# Design review: a nanobody against an archaeal 50S ribosomal protein

The target, listed as protein 0A of an archaeal 50S ribosomal protein/RNA complex and possibly one domain of it: MRLIDADKIVEVAEHAYGEWNKAMAAAEGRQINRCFKMQELCKAVKGIADDCPTIDPESLRPTAHWITDSSDSTNVVCSACNAISFAAYNFCPHCGKRMVNTDD

The starting binder, a 118-residue nanobody: QVQLVESGGGLVQPGGSLRLSCAASGFPLSSYHVNWYRQVPGQGLEWVTSIDTNGNEFYADSVKGRFTVSRDNPKSTVSLQMNSLKPEDTGVYYCMAVKHGKHAEPHWGQGTQVTVSS

Co-folded model of the target and the binder:
Amino acid sequence: MRLIDADKIVEVAEHAYGEWNKAMAAAEGRQINRCFKMQELCKAVKGIADDCPTIDPESLRPTAHWITDSSDSTNVVCSACNAISFAAYNFCPHCGKRMVNTDD
Amino acid sequence: QVQLVESGGGLVQPGGSLRLSCAASGFPLSSYHVNWYRQVPGQGLEWVTSIDTNGNEFYADSVKGRFTVSRDNPKSTVSLQMNSLKPEDTGVYYCMAVKHGKHAEPHWGQGTQVTVSS
């Protein structure tokens, strides 16, 4: 997975749009139509970036799960670092992984 | 007769406001992309802002947040509200109407002087 900064993409697209308006001031005929075509591309790029979902950075945090030790029902063990915990916290206090439920 | 006329320029103190108008006659401005440019003596044209046929607004970084462009298609006008004016905003302001097409030729206004000075 490769993350992008959509706000930076919008900034670049808006700057490029303005550069085509500078070019349009000196353009004639089909050069004007080329400037319009390039500006439509800038608007399309901005629209794609604006439609991208915002990702919660915590959802990308590496995950693990708590393992119950059959010999001591008050303790749990992190599946990733094997640290013992007295409670099933949302994050492992030793390795920092986000603790999730395991599905079948 | 196709005509595009700017108005509303003048002398204003820094921090002040002006509202420019660009009025079209002889053609349907609603079908046209409208650009605002400005020119400082000794320099080329600088793009300021645009409004497309759908009403989408675009601004140069130097004016973003201070200027607002709008269109009133029934009145065949485009307006430029200029707030928080700076000496750097001094220049002759031109509107230009252009559309995509086989014979895409721009319609230019004559320009209106904006002077921001103490």

The site is mostly helical. The nanobody's CDR2 meets target Tyr17 and Lys43, several side chains surround target Asn21, and CDR3 lies across target Met24, Ile32, Asn33 and Phe36. Numbering is sequential along each chain and follows no antibody scheme.

All structures and binding outcomes here are computed predictions, not measurements. Each candidate carries replacements in the binder and is compared with the parent sequence, the best design up to that point.

## 1. Val98→Tyr

Val98, in CDR3, rests against target Ile32 and Phe36. Binding under Val98→Tyr is predicted to be preserved, and the parent sequence stays. The tyrosine gives up those contacts, meets target Met24 and hydrogen-bonds to target Gln39, apparently an even trade.

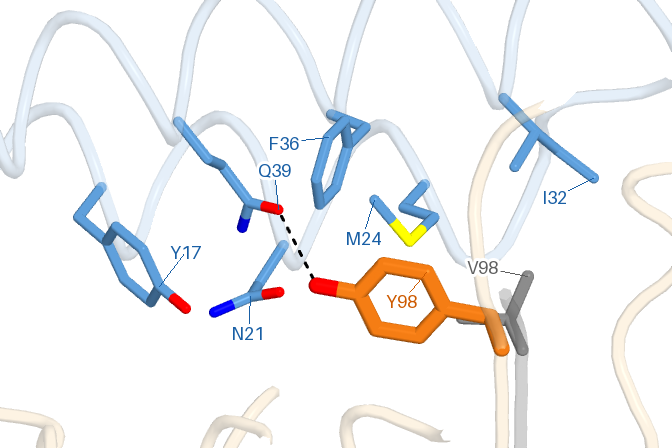
Val98→Tyr with target Met24, Ile32, Phe36 and Gln39, showing the old side chain in gray, the new one in orange and target residues in blue. The close-ups each come from a single predicted structure, whose polar contacts are dashed; the text goes by what most predictions agree on, which may be fewer bonds.

## 2. His33→Ile/Gly101→Ser

His33, in CDR1, leans on target Phe36, while the backbone of Gly101, in CDR3, hydrogen-bonds to target Asn33. The modelled interaction suffers, and both replacements are dropped. The candidate has no reliable placement on the target, so contacts cannot show which change is responsible.

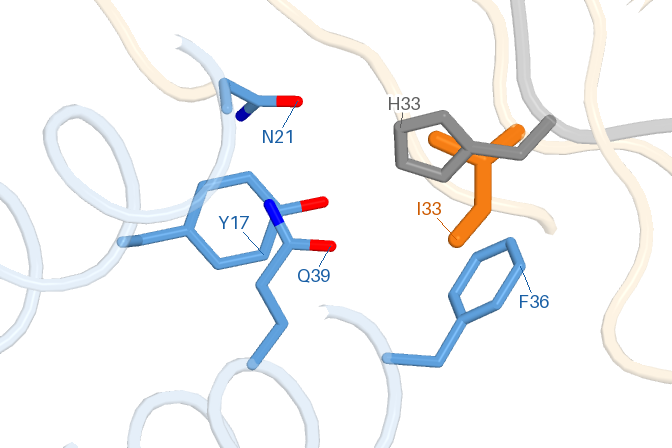
His33→Ile with target Tyr17, Asn21, Phe36 and Gln39.

## 3. Phe58→Leu

Phe58, in CDR2, lies against target Tyr17 and Lys43. This candidate is predicted to bind more loosely and is set aside. Its position on the target is uncertain, but leucine plausibly lacks the broad, flat face that suits a tyrosine ring and a lysine's hydrocarbon stem.

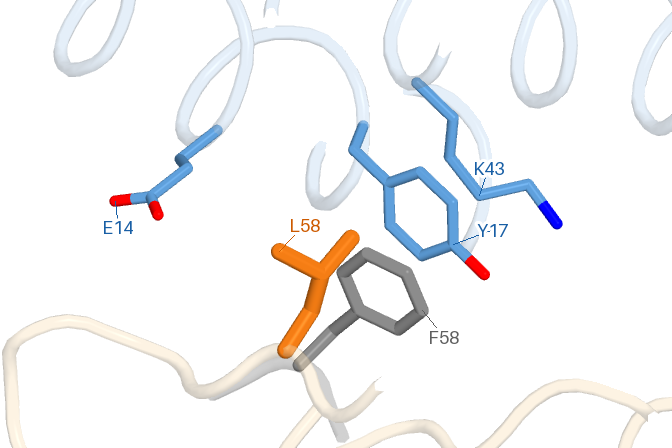
Phe58→Leu with target Glu14, Tyr17 and Lys43.

## 4. Phe58→Leu/Glu105→Lys

The same replacement of the ring beside target Tyr17 and Lys43 comes with a charge reversal at CDR3's Glu105, which only grazes target Gly29 and Ile32. Against the parent sequence, the pair likely loses on predicted binding and is not kept. No dependable complex emerges. Leu58 alone already falls short, and Lys105 does not rescue it.

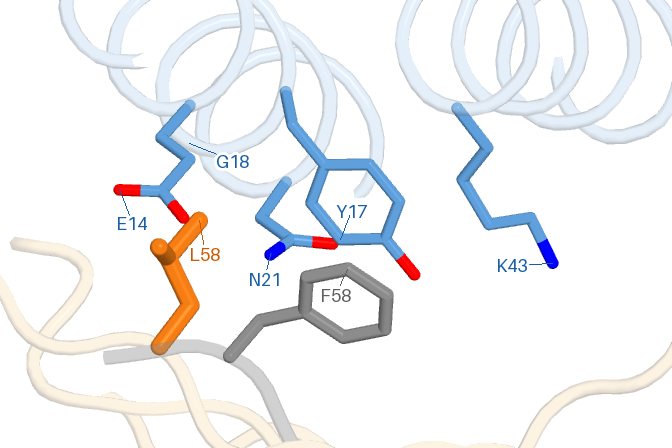
Phe58→Leu with target Glu14, Tyr17, Gly18, Asn21 and Lys43.

## 5. Phe58→Ser

A small polar side chain takes the place of the ring that touches target Tyr17 and Lys43. Predicted affinity drops sharply, so Phe58 stays. The binding geometry is unresolved. Serine offers even less nonpolar surface than leucine, which may explain the larger loss.

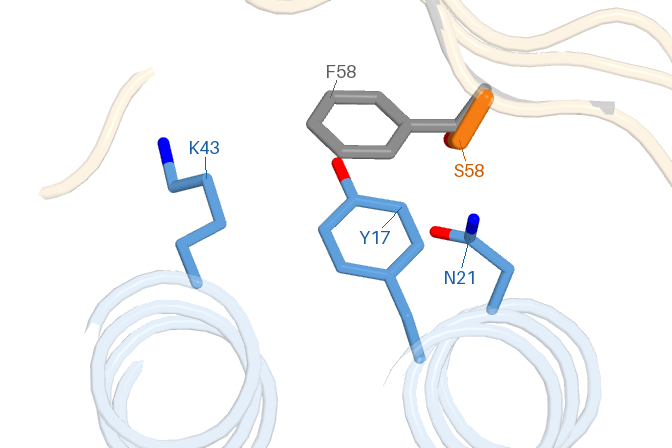
Phe58→Ser, overlaid on the parent's pose, with target Tyr17, Asn21 and Lys43.

## 6. Phe58→Trp

Here the ring against target Tyr17 and Lys43 becomes a larger indole. Computed binding improves, and this candidate becomes the parent sequence. Trp58 keeps both contacts and also reaches target Glu14 and Lys46. The wider aromatic face probably covers more of a patch lined by long side chains.

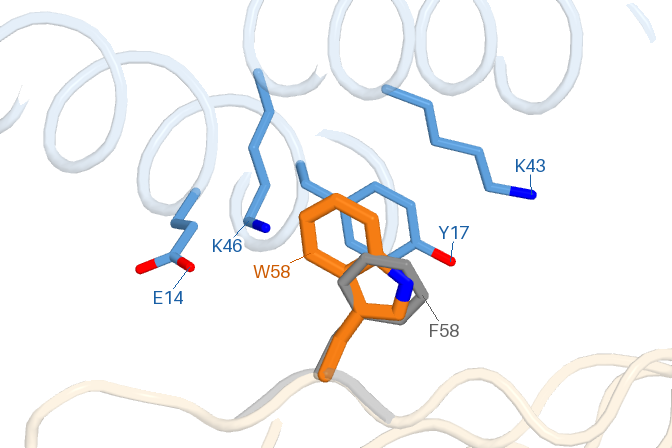
Phe58→Trp with target Glu14, Tyr17, Lys43 and Lys46.

## 7. Trp58→Tyr/Ala104→Gly

Trp58 spans target Glu14, Tyr17, Lys43 and Lys46, and CDR3's Ala104 touches target Ile32. The interaction is predicted to suffer, leaving the parent sequence in place. The candidate cannot be placed with confidence. Both replacements remove nonpolar surface, and glycine may loosen the loop, so either could contribute.

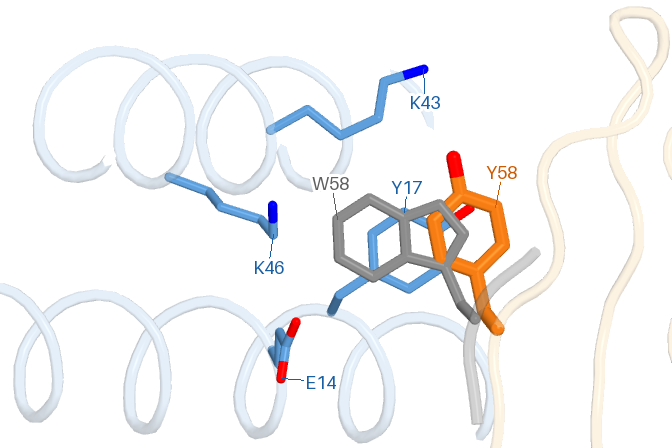
Trp58→Tyr with target Glu14, Tyr17, Lys43 and Lys46.

## 8. Pro106→Trp

Pro106, in CDR3, sits against target Ile32. The candidate is expected to bind less tightly and is dropped. Its pose is uncertain, leaving no contacts to explain the loss. Proline restricts the backbone and may hold the loop in shape, or tryptophan may simply be too large here.

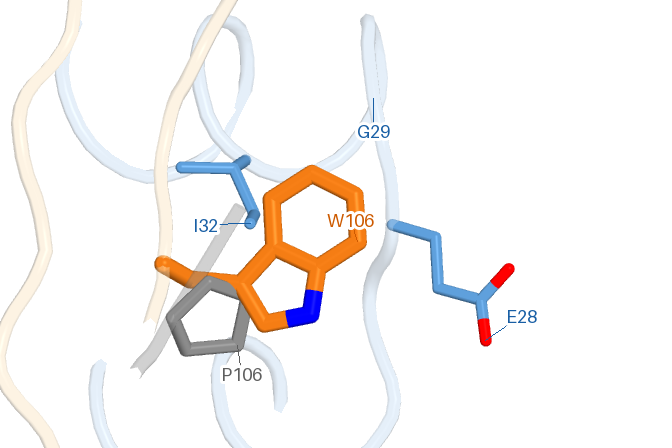
Pro106→Trp with target Glu28, Gly29 and Ile32.

## 9. His100→Tyr/Gly101→Asp

In CDR3, His100 contacts target Asn33 and Phe36, and Gly101 makes its backbone hydrogen bond to target Asn33. Against the parent sequence, the pair likely ties on predicted binding and is not adopted. Tyr100 keeps the histidine's contacts and adds target Lys37, while Asp101 retains the bond, which needs no particular side chain. Binder Val98 loses target Ile32, perhaps offsetting the added contact.

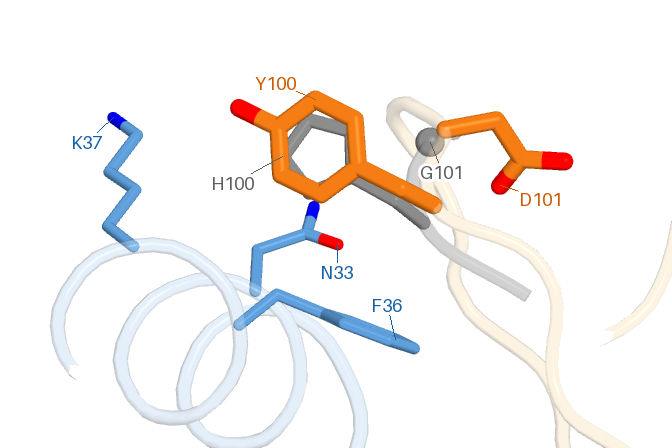
His100→Tyr/Gly101→Asp with target Asn33, Phe36 and Lys37.

## 10. Trp58→Val

A short, branched side chain replaces the indole that covers target Glu14, Tyr17, Lys43 and Lys46. Modelled affinity falls steeply, and Trp58 remains. The prediction settles on no clear complex. Together with leucine and serine, this suggests that the position needs size and a flat face, beyond hydrophobicity alone.

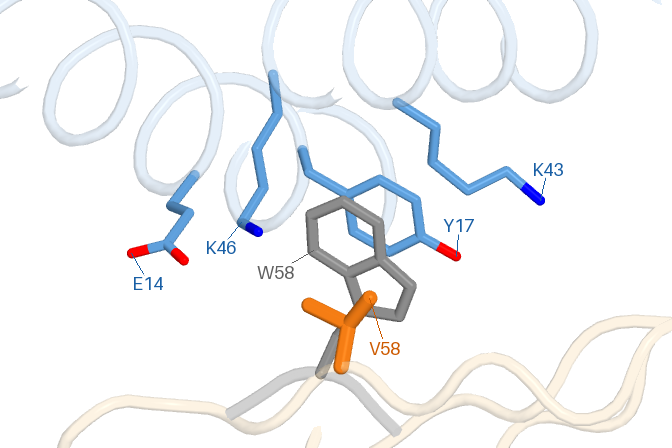
Trp58→Val with target Glu14, Tyr17, Lys43 and Lys46.

## 11. His33→Met/Val98→Tyr

His33 touches target Phe36, and in this parent Val98 touches target Met24, Ile32 and Phe36. Predicted binding is preserved, and neither replacement is carried forward. Both new side chains keep those contacts. Tyr98 also hydrogen-bonds to target Asn33, including its backbone, while binder Ala104 loses target Ile32. As in candidate 1, the tyrosine seems to rearrange contacts without net benefit.

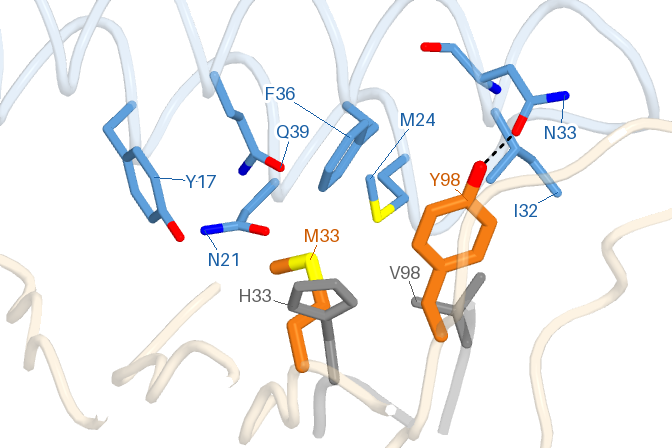
His33→Met/Val98→Tyr with target Met24, Ile32, Asn33 and Phe36.

## 12. Ser50→Thr/His100→Tyr

Ser50, in CDR2, hydrogen-bonds to target Asn21, and His100 lies against target Asn33 and Phe36. The computed interaction benefits, and the pair joins Trp58 in the parent sequence. Thr50 keeps the hydrogen bond and adds contact with target Tyr17, presumably through its extra methyl group. Tyr100 again extends to target Lys37. Neither replacement is tried alone, so the gain belongs to the pair.

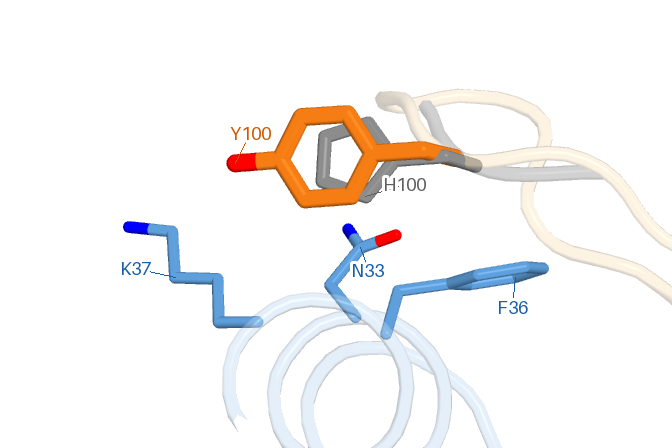
His100→Tyr with target Asn33, Phe36 and Lys37.

## 13. Glu105→Arg

Glu105 has no consistent contact with the target in this parent. The candidate is predicted to bind on a par with it, so Glu105 stays. Arginine finds no steady partner either, which probably explains why reversing the charge matters so little.

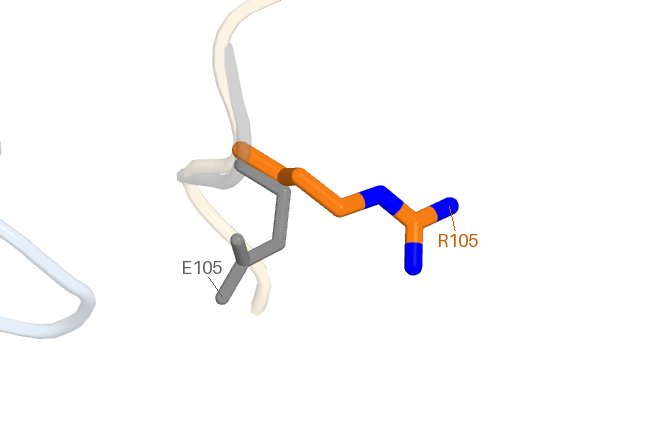
Glu105→Arg, with no target residue close enough to be drawn.

## 14. Lys99→Arg

Lys99, in CDR3, only brushes target Asn33 and Phe36. Against the parent sequence, Lys99→Arg likely ties on predicted binding and is left out. Arginine carries the same charge and stays just as peripheral, so the target probably sees little difference.

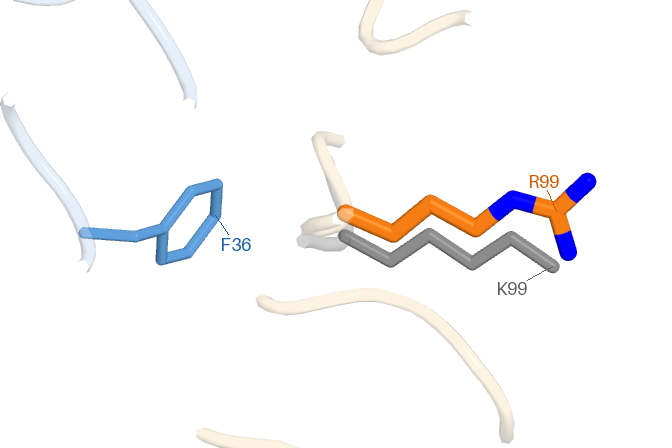
Lys99→Arg with target Phe36.

## 15. Asn35→Arg

Asn35, assigned here to CDR1, hydrogen-bonds to target Asn21. Predicted affinity decreases greatly, and the replacement is discarded. No trustworthy pose is available. Binder Tyr37, Trp47 and Thr50 also surround target Asn21, so a long, charged side chain plausibly has too little room.

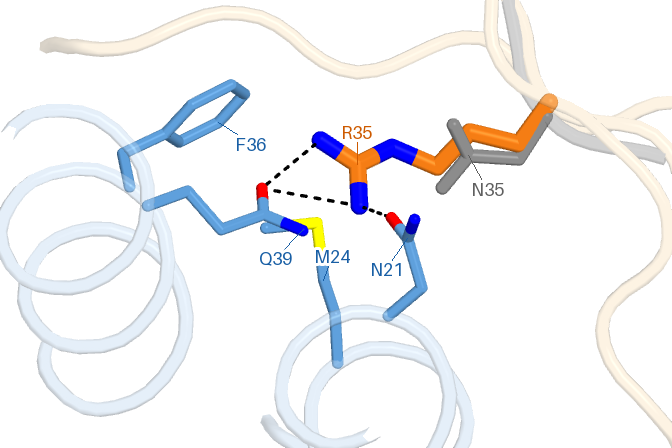
Asn35→Arg with target Asn21, Met24, Phe36 and Gln39.

## 16. His33→Val

His33 rests on target Phe36. Modelled binding under His33→Val is preserved, and the histidine stays. Valine maintains the contact, so a ring appears unnecessary here. Binder Asn35 loses its hydrogen bond to target Asn21 without evident cost, suggesting that arginine's penalty in candidate 15 comes more from bulk or charge than from losing that bond.

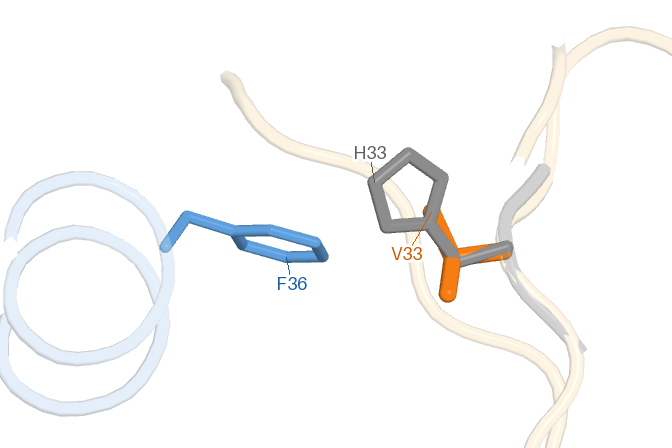
His33→Val with target Phe36.

## 17. Asp52→Glu

Asp52, in CDR2, forms a salt bridge with target Lys43. The predicted interaction benefits, and Glu52 enters the parent sequence. It keeps the salt bridge and gains a hydrogen bond to target Tyr17, although binder Thr50 loses touch with that tyrosine. The extra methylene probably lets the carboxylate reach both partners.

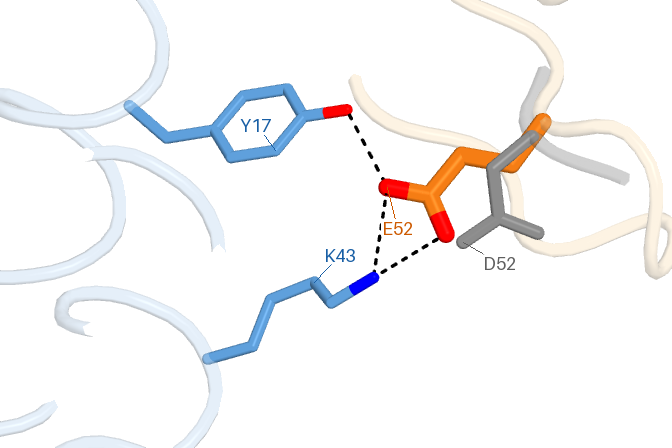
Asp52→Glu with target Tyr17 and Lys43.

## 18. Met96→Phe

Met96, at the base of CDR3, contacts target Met24. The candidate is expected to bind about as tightly as the parent sequence, which stands. Phenylalanine makes the same contact, binder Thr50 regains target Tyr17, and binder Ala104 loses target Ile32. Either hydrophobic side chain seems to serve.

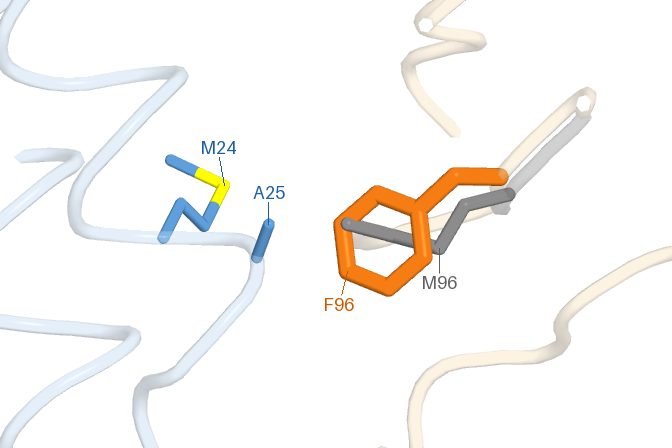
Met96→Phe with target Met24 and Ala25.

## 19. Glu52→Asn/Trp58→Tyr

Glu52 links target Tyr17 and Lys43, while Trp58 covers those residues along with target Glu14 and Lys46. Against the parent sequence, the pair likely loses heavily on predicted binding and is dropped. Neutral Asn52 still hydrogen-bonds to target Tyr17 but cannot form the salt bridge, and Tyr58 touches only that tyrosine.

Elsewhere, binder Asn35 loses its bond to target Asn21, binder Lys64 loses its salt bridge to target Glu14, and binder Trp47 exchanges target Tyr17 for Lys22. Releasing target Lys43 at both positions may unsettle this side of the interface, though the two effects cannot be separated.

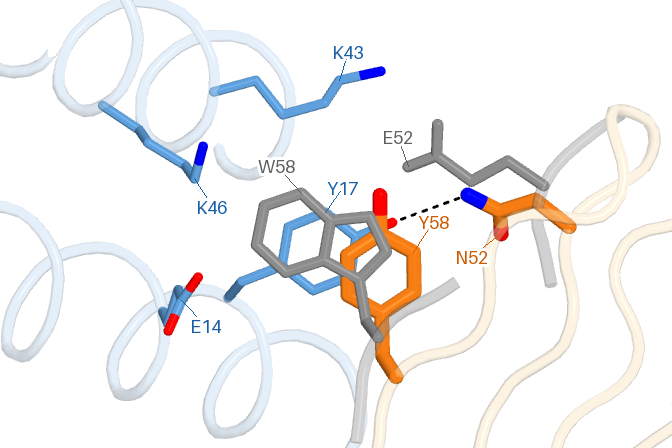
Glu52→Asn/Trp58→Tyr with target Glu14, Tyr17, Lys43 and Lys46.

## What the predictions favor

The best design overall is candidate 17, carrying Ser50→Thr/Asp52→Glu/Phe58→Trp/His100→Tyr: QVQLVESGGGLVQPGGSLRLSCAASGFPLSSYHVNWYRQVPGQGLEWVTTIETNGNEWYADSVKGRFTVSRDNPKSTVSLQMNSLKPEDTGVYYCMAVKYGKHAEPHWGQGTQVTVSS

It is predicted to bind far better than the starting nanobody, with moderate confidence in the modelled interface.

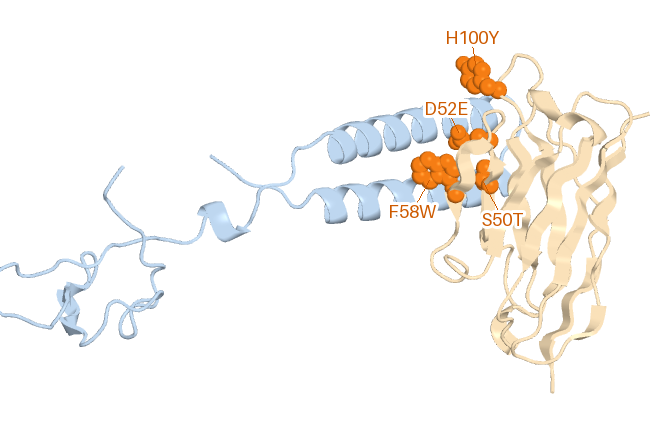
The final complex, with the target in pale blue, the binder in pale orange and side chains that differ from the start as orange spheres.

The clearest preferences lie around target Tyr17 and Lys43. The predictions favor a large aromatic at binder position 58, with tryptophan the best of those tried, and an acid at 52 long enough to reach both target residues. Around target Asn21, they favor compact hydrogen-bonding side chains, Asn35 and Thr50. The binder's framework Tyr37, Trp47, Lys64 and Trp108 also contribute contacts but are untested.

The patch around target Met24, Ile32 and Phe36 is more permissive, accepting histidine, methionine or valine at binder position 33, methionine or phenylalanine at 96, and valine or tyrosine at 98. Binder Tyr100 reaches target Lys37, though its predicted benefit appears only together with Thr50. Arginine at the peripheral positions 99 and 105 brings nothing.

The predictions argue against small or aliphatic side chains at binder position 58, arginine at 35, tryptophan in place of Pro106, and giving up the acid at 52 together with the indole at 58.